# Shaping a nanobody against a Corynebacterium maltose acetyltransferase

The surface this nanobody covers on Corynebacterium maltose acetyltransferase combines short strands with neighboring loops and the C-terminal tail of the sequence shown. It offers aliphatic and aromatic side chains, exposed backbone and a couple of arginines.

Target sequence: MIASAGWEIAHPIVVGKQAWLGAGVIVLPGVTIGERAVIGAGSVVTHDIPDDTIAYGNPARVIRTANPHTTYEL

Starting nanobody: QVQLVESGGGLVQAGGSLRLSCAASRSDIRIDAMGWYRQAPGKQRELVADIIPGVPPSYADSVKGRFTIARDNAKNTAYLQMNSLKPEDTAVYYCNAVILSGGRTELWGQGTQVTVSS

The two are predicted to dock like this:
Amino acid sequence: MIASAGWEIAHPIVVGKQAWLGAGVIVLPGVTIGERAVIGAGSVVTHDIPDDTIAYGNPARVIRTANPHTTYEL
Amino acid sequence: QVQLVESGGGLVQAGGSLRLSCAASRSDIRIDAMGWYRQAPGKQRELVADIIPGVPPSYADSVKGRFTIARDNAKNTAYLQMNSLKPEDTAVYYCNAVILSGGRTELWGQGTQVTVSS
Repeated sequence: MIASAGWEIAHPIVVGKQAWLGAGVIVLPGVTIGERAVIGAGSVVTHDIPDDTIAYGNPARVIRTANPHTTYEL
Repeated sequence: QVQLVESGGGLVQAGGSLRLSCAASRSDIRIDAMGWYRQAPGKQRELVADIIPGVPPSYADSVKGRFTIARDNAKNTAYLQMNSLKPEDTAVYYCNAVILSGGRTELWGQGTQVTVSS
């Protein structure tokens, strides 16, 4: 009867499909990053980020809606 | 109160170049994002180029390779270099800025006309 022997509390991080995270992004436990969201490099994500948005900063805050008709220059 | 002032628009022949400038009326505040939008007669306003901290500059597919956005943070000024202009680039170009401090504020310039003749 081992089912009652272990307890764990998980604060999963969820990263949506096609999300883009820049270098050095820190995501706290329990945060969901939405689908196609863009997180600027060096950001600290402390709260959920909606689908189709661009966020930056520490704490990361939404700056704009991501535009599906644009591309990024490298 | 912060205002955005665009300049550099005008009439140019196809294949020509223009350089748009967008200056914020104050340089002592942090502007978090700056970008350019355009609206042609009878069409919806569209994002042309955007510059956001920590994200590579982004461009509309129709202008990629021809337009370049740049920013001078010390002057709170954004620039749009427009090369190889086409008649379909004819539109009013609007500067846009986002300020995050104290809550999110979005600012728009008055617009500058760009006309590309064939």

Numbering is sequential along each chain, rather than by an antibody scheme. Target residues are always labeled as such, and all others belong to the binder. The structures and binding outcomes are computational estimates, and none has been measured.

At the start, CDR2 runs from target Trp20 and Ala41 to the tail at Thr71–Glu73, while CDR3 lies against target Arg61 and Ile63. Binder Asp50 and Glu106 form salt bridges with target Arg64. Each variant is compared with the working design, the best so far.

## 1. G54R + Y59W

This pair is predicted to bind worse. Both CDR2 positions keep their backbone hydrogen bonds. Arg54 adds packing on target Gly40, Ala41 and Tyr56, and Trp59 adds a hydrogen bond to target Glu73. However, Ile52 loses target Arg64 and Val55 loses target Tyr72, so the larger side chains may be displacing their neighbors. The starting design stays.

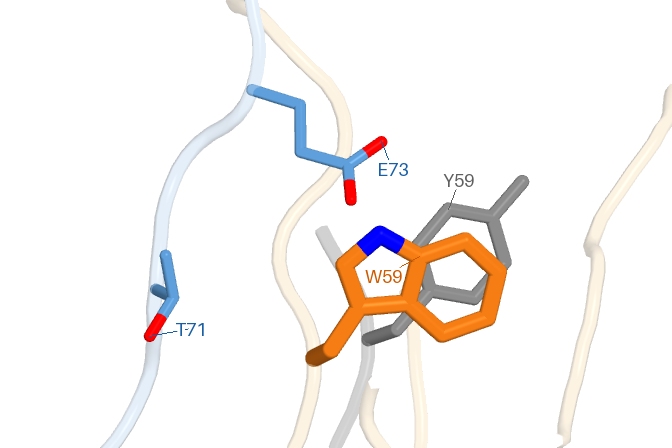
Y59W beside target Thr71 and Glu73, with the old side chain gray, the new one orange and target residues blue. Throughout, dashed lines are the polar contacts of just the one model drawn; the text goes by what most predictions agree on, which may be fewer bonds.

## 2. D50N + G54F

Predicted affinity falls sharply, and no reliable pose emerges. Asn50 lacks the charge that lets Asp50 form a salt bridge with target Arg64, while Phe54 puts a ring where glycine meets the backbone of target Ala41. Either could be responsible.

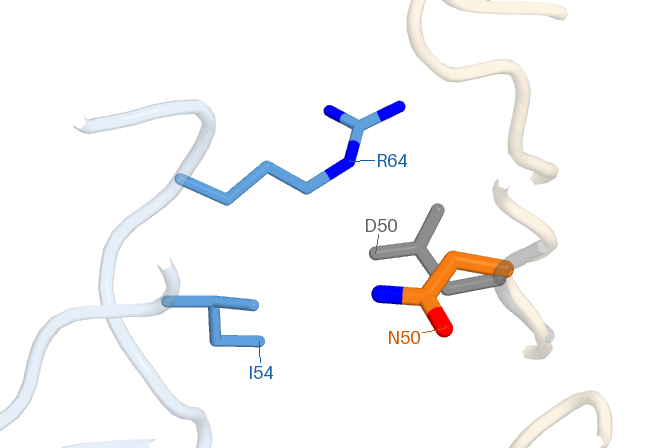
D50N near target Ile54 and Arg64, with the variant laid onto the earlier pose.

## 3. M34F

The calculation favors this change, and it enters the working design. CDR1 residue 34 only grazes target Arg64, whether methionine or phenylalanine. Elsewhere, Lys64 gains a hydrogen bond to the backbone of target Tyr72, and Asp61 loses one to target His69. The contacts offer no clear explanation, though this position usually faces the nanobody core and could influence how the loops sit.

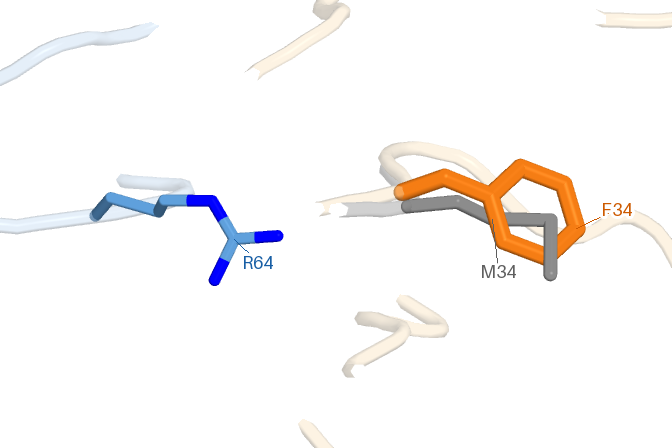
M34F and target Arg64.

## 4. P53M + P57I

Together these are predicted to be advantageous, and both are carried forward. Met53 packs on target Tyr56 as proline did, and Ile57 preserves the backbone hydrogen bond with target Glu73. Pro56 gains target Tyr72 and Ala33 gains target Ile63, although Lys64 loses its hydrogen bonds to the tail. Removing two prolines may let CDR2 settle more comfortably, but their contributions cannot be separated.

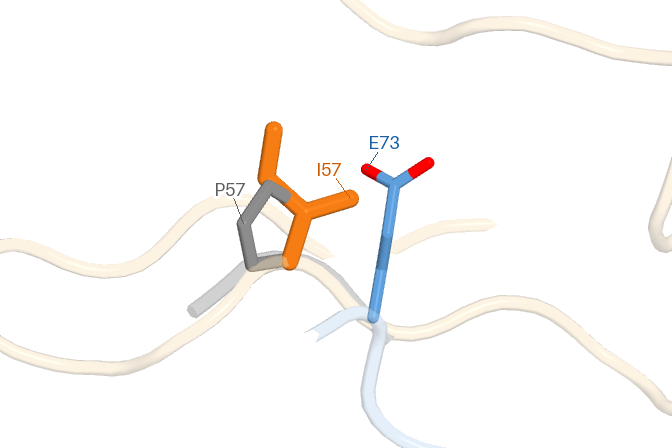
P57I beside target Glu73.

## 5. P56W + I57Y

This variant is predicted to bind much worse. Trp56 extends proline's contacts with target Trp20 and Tyr72 to include Val38, Gly40, Ile54 and Leu74, and Tyr57 retains the backbone bond. Meanwhile, framework Tyr37 loses its hydrogen bond to target Arg64 and Leu47 loses target Thr70. The added bulk may fill one spot at the expense of the wider fit.

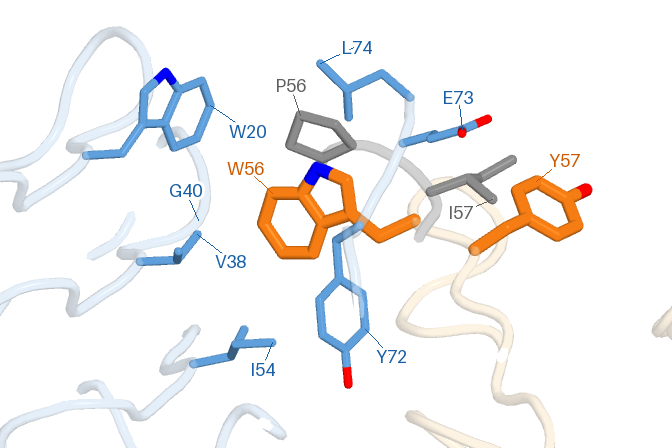
P56W + I57Y among target Trp20, Val38, Tyr72, Glu73 and Leu74.

## 6. S58R

Predicted affinity falls. Like serine, Arg58 packs on target Tyr72, and it also reaches target Thr70 and hydrogen-bonds to the backbone of target Thr65. Leu47 loses its own contact with that Thr70, suggesting that the long side chain competes for space already in use.

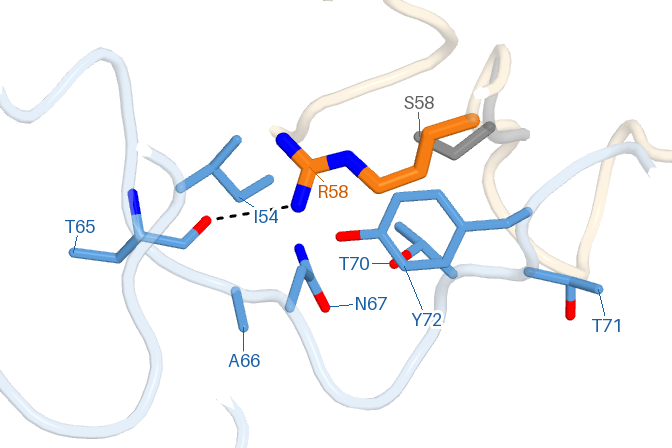
S58R near target Thr65, Thr70 and Tyr72.

## 7. Y59R + R104S

The calculation strongly disfavors this pair and finds no dependable binding arrangement. Tyr59 had packed on target Glu73, while CDR3 Arg104 hydrogen-bonded to the backbone of target Val62 and Ile63. Serine probably cannot reach that far, and any attraction between Arg59 and the glutamate is not enough to rescue the prediction.

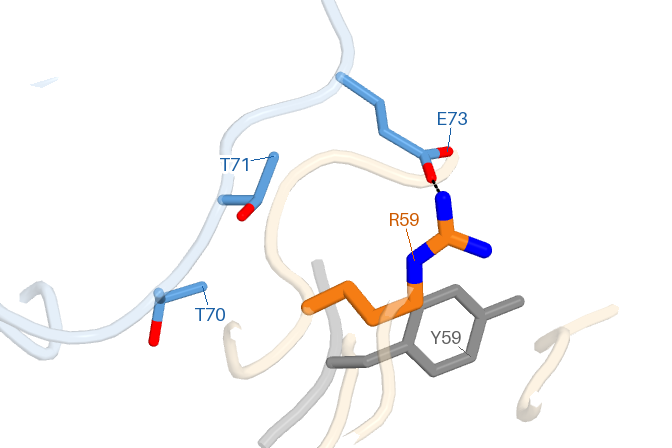
Y59R with target Thr70, Thr71 and Glu73.

## 8. R104F

On its own, this change is predicted to be damaging. Phenylalanine has no side-chain hydrogen-bond donor and merely brushes target Arg61, Val62 and Ile63. Ala33 and Ile52 also lose their packing on target Ile63. This strand edge appears to suit a long donor that can reach its backbone carbonyls.

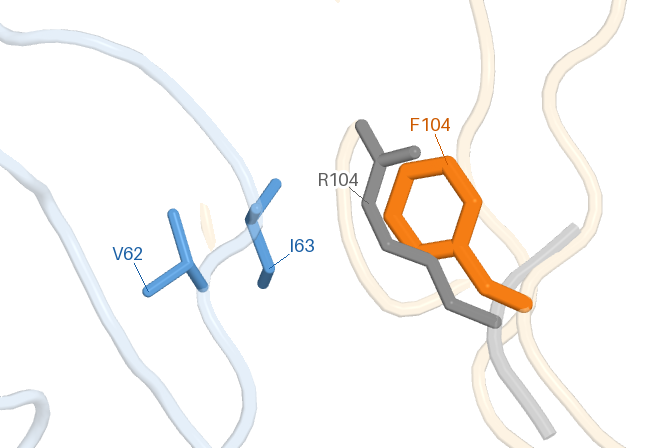
R104F beside target Val62 and Ile63.

## 9. Y59P + E106L

Predicted binding is much worse, with no trustworthy pose. Proline removes both the ring that packs on target Glu73 and the backbone NH available for pairing with target Thr71. Glu106 has only marginal contact with target Arg64 by this stage, which makes Y59P the likelier cause, though it is not tested alone.

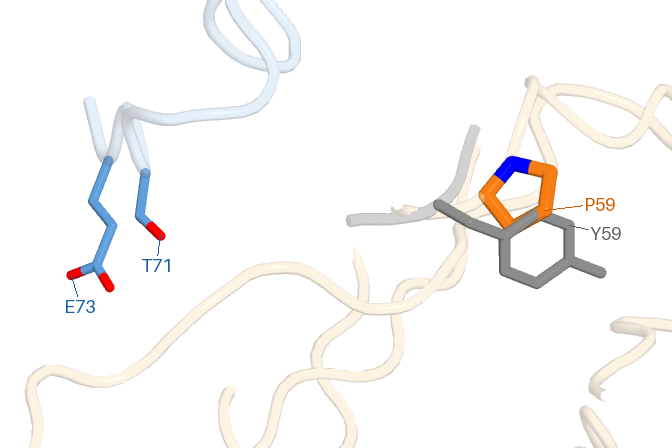
Y59P beside target Thr71 and Glu73.

## 10. D32Q + I52Y

These changes are predicted to be severely damaging. CDR1 residue 32 stays at the fringe of target Tyr56 and Ile63. Tyr52 contacts the same target Ile54 and Ile63 as isoleucine, but Val55 loses target Val38 and Tyr72. A ring may be too large for this aliphatic patch, shifting the rest of CDR2.

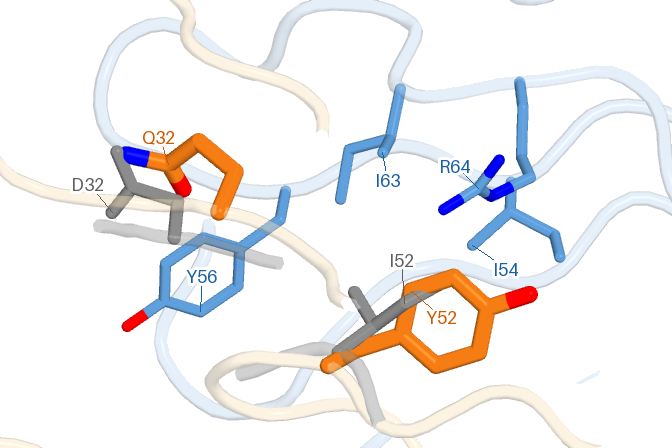
D32Q + I52Y near target Ile54, Tyr56, Ile63 and Arg64.

## 11. I99S + L100V + S101A + G103Y

Predicted affinity rises, and all four CDR3 changes join the working design. Val100 packs on target Arg61 and Ile63, where leucine had been contacting target Tyr56 and Ile63. Ser99, Ala101 and Tyr103 make no persistent target contact. Gly102 gains a backbone hydrogen bond to target Arg61, and Lys64 regains its bond to target Tyr72, while Asp61 loses its bond to target His69. A better-seated CDR3 is plausible, but no single change can take the credit.

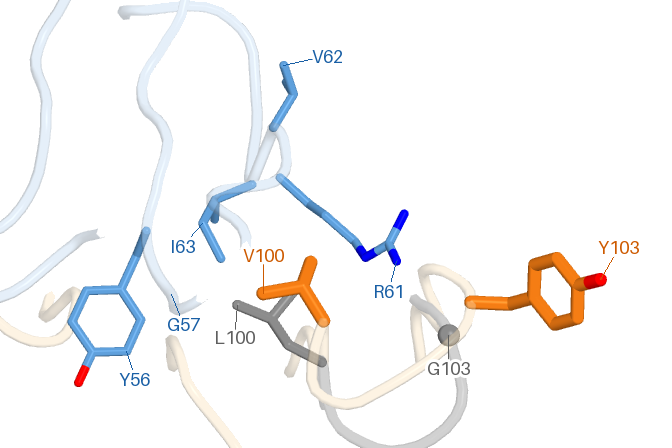
L100V + G103Y near target Tyr56, Arg61 and Ile63.

## 12. D32E + A33Y + Y59L + G102Q

This combination is heavily disfavored by the calculation. Glu32 and Gln102 preserve their predecessors' contacts, and Tyr33 adds packing on target Ile63 and Arg64, plus a hydrogen bond to the latter. However, Leu59 gives up packing on target Glu73, Asp50 stops packing on target Arg64, and Ile52 loses target Ile54. Crowding at the center and the lost ring at the tail could both contribute.

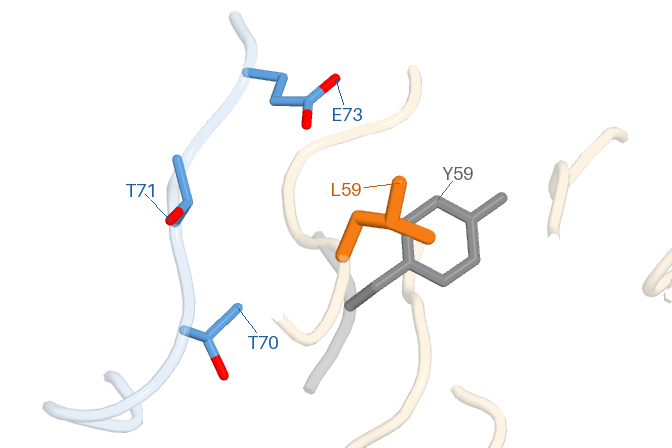
Y59L beside target Thr70, Thr71 and Glu73.

## 13. I52L

The variant is predicted to bind far worse. Leucine still packs on target Ile54 and Ile63, so the contacts do not explain the drop. Since the two residues are isomers, shape is the likely issue: isoleucine branches nearer the backbone, which may suit the packing or the local conformation.

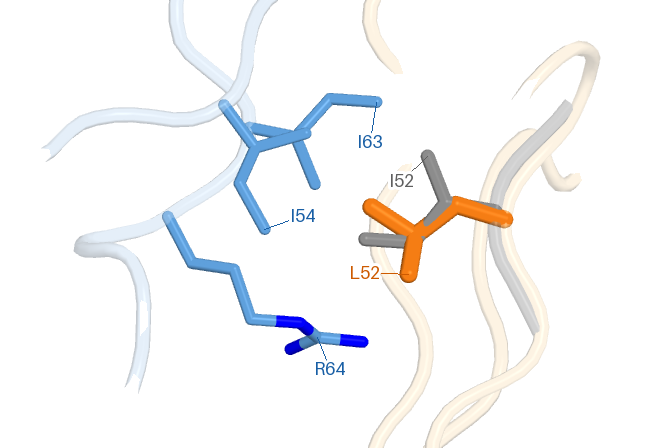
I52L near target Ile54, Ile63 and Arg64.

## 14. I52E + P56K

Predicted affinity drops steeply, leaving no credible pose. Both changes put a charge on a largely hydrophobic surface: Ile52 had rested on target Ile54 and Ile63, and Pro56 on target Trp20, Tyr72 and Leu74. Burying charges there would probably be costly.

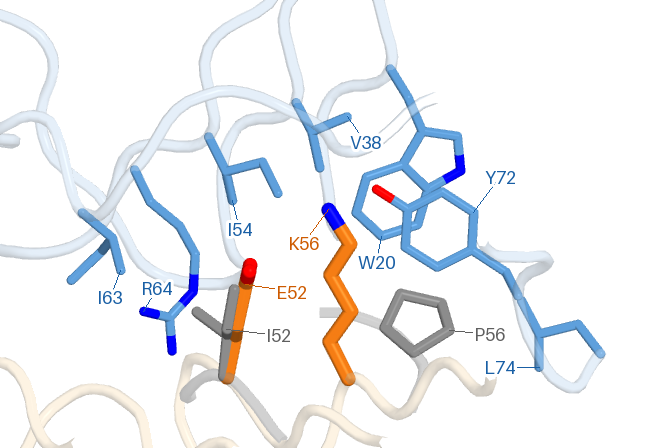
I52E + P56K near target Trp20, Ile54, Ile63, Tyr72 and Leu74, with the variant laid onto the earlier pose.

## 15. V55A

The calculation disfavors this change. Valine packs on target Val38 and Tyr72, whereas alanine only skims the surrounding residues. Removing two methyl groups probably leaves this hydrophobic spot underfilled.

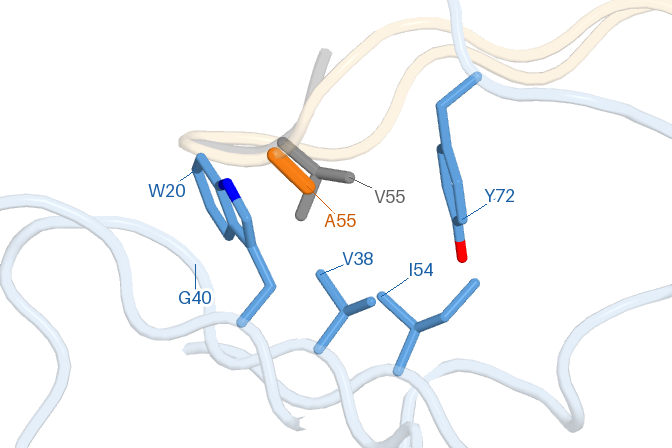
V55A among target Trp20, Val38, Ile54 and Tyr72.

## 16. G35N + I52L + S58L + N96R

The set is predicted to be highly damaging. Asn35 remains peripheral, and Leu52 and Leu58 keep the existing packing partners. Arg96 trades asparagine's hydrogen bond with target Arg64 for one to the backbone of target Ile63, bringing like charges close. I52L alone already causes a large predicted loss, so little can be concluded about the others.

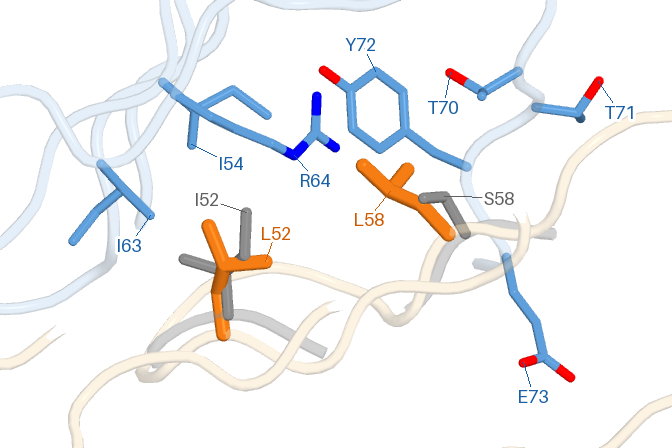
I52L + S58L near target Ile54, Ile63, Arg64 and Tyr72.

## 17. G54N

Predicted affinity falls a long way. Asn54 keeps the backbone bond with target Ala41, adds another hydrogen bond to it, and packs on target Gly40, Ala41 and Tyr56. Yet Asp32 loses target Tyr56, and Val55 loses target Tyr72, as it did in variant 1. The turn may depend on glycine's backbone freedom or its lack of a side chain.

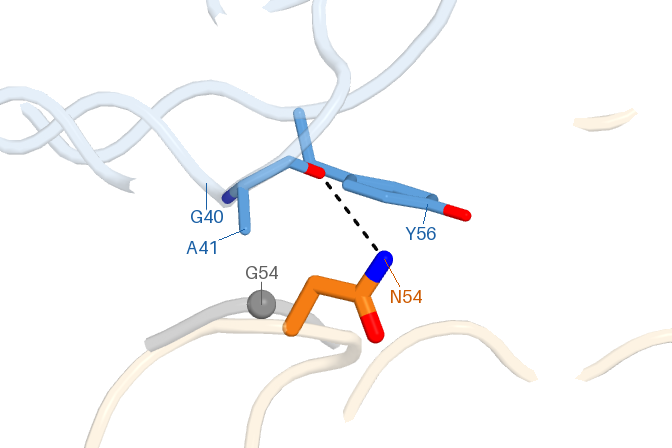
G54N beside target Gly40, Ala41 and Tyr56.

## 18. Y59W + N96S

This pair is predicted to bind much worse, and its placement on the target is uncertain. Serine may be too short to replace the hydrogen bond from Asn96 to target Arg64. Trp59 could pair with the tail in variant 1, but that variant was also disfavored, so neither change is cleared.

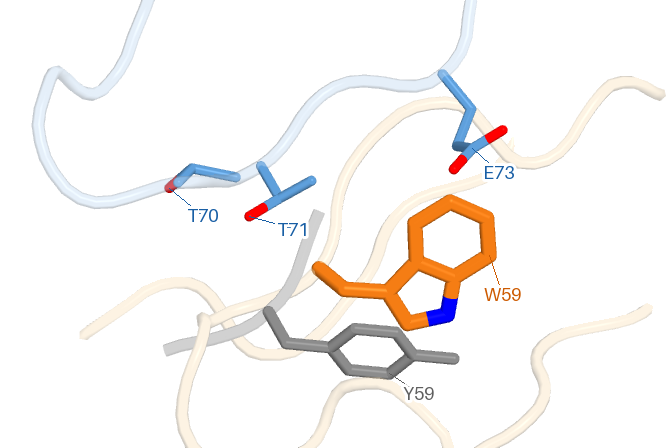
Y59W with target Thr70, Thr71 and Glu73.

## 19. F34M + G54R + V55P + S58T

The calculation strongly disfavors this variant, which adopts a different pose. Met34 still grazes target Arg64, but CDR2 loses its bond to target Ala41 and its packing at positions 55 and 58. Arg54 now only brushes target Gln18, Pro55 target Arg36 and Asp52, and Thr58 target Ala66 and Asn67. Altering Gly54 and Val55 together may undo the turn that positions the loop.

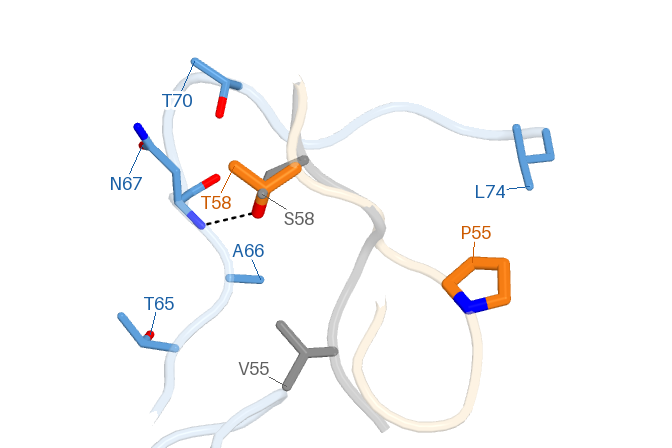
V55P + S58T near target Thr65, Ala66, Asn67, Thr70 and Leu74, with the old binder laid onto the new pose.

## What this target wants from a binder

The best design is variant 11, carrying M34F + P53M + P57I + I99S + L100V + S101A + G103Y. It has a confidently modelled interface and is predicted to bind far better than the start.

Final nanobody: QVQLVESGGGLVQAGGSLRLSCAASRSDIRIDAFGWYRQAPGKQRELVADIIMGVPISYADSVKGRFTIARDNAKNTAYLQMNSLKPEDTAVYYCNAVSVAGYRTELWGQGTQVTVSS

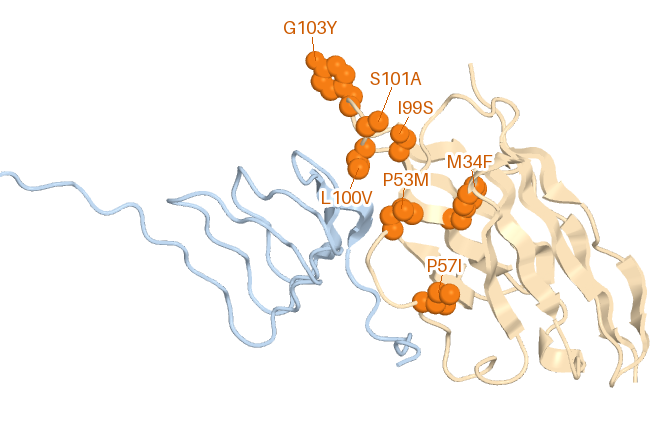
The final complex, with the target pale blue, the binder pale orange and side chains that differ from the start as orange spheres.

The predictions favor a compact, closely fitted CDR2. Single changes support isoleucine at 52 against target Ile54 and Ile63, glycine at 54 beside target Ala41, valine at 55 against target Val38 and Tyr72, and serine over arginine at 58. In CDR3, they support Arg104 as a donor to the backbone of target Ile63.

Other preferences rest on combined changes and are less certain. Pro56 sits against target Trp20, Tyr72 and Leu74, while Ile57 and Tyr59 pair with the tail's backbone, the tyrosine also packing on target Glu73. Acidic Asp50 and polar Asn96 complement target Arg64, Met53 covers target Tyr56, and Val100 rests on target Arg61 and Ile63.

The calculations argue against adding a side chain at 54, reshaping 52, shrinking 55, or putting bulk or charge into the hydrophobic patches. Extra contacts often accompany worse predictions, while the predicted gains come with Phe34, the replacement of prolines 53 and 57, and a revised CDR3, all of which leave the central contacts largely in place.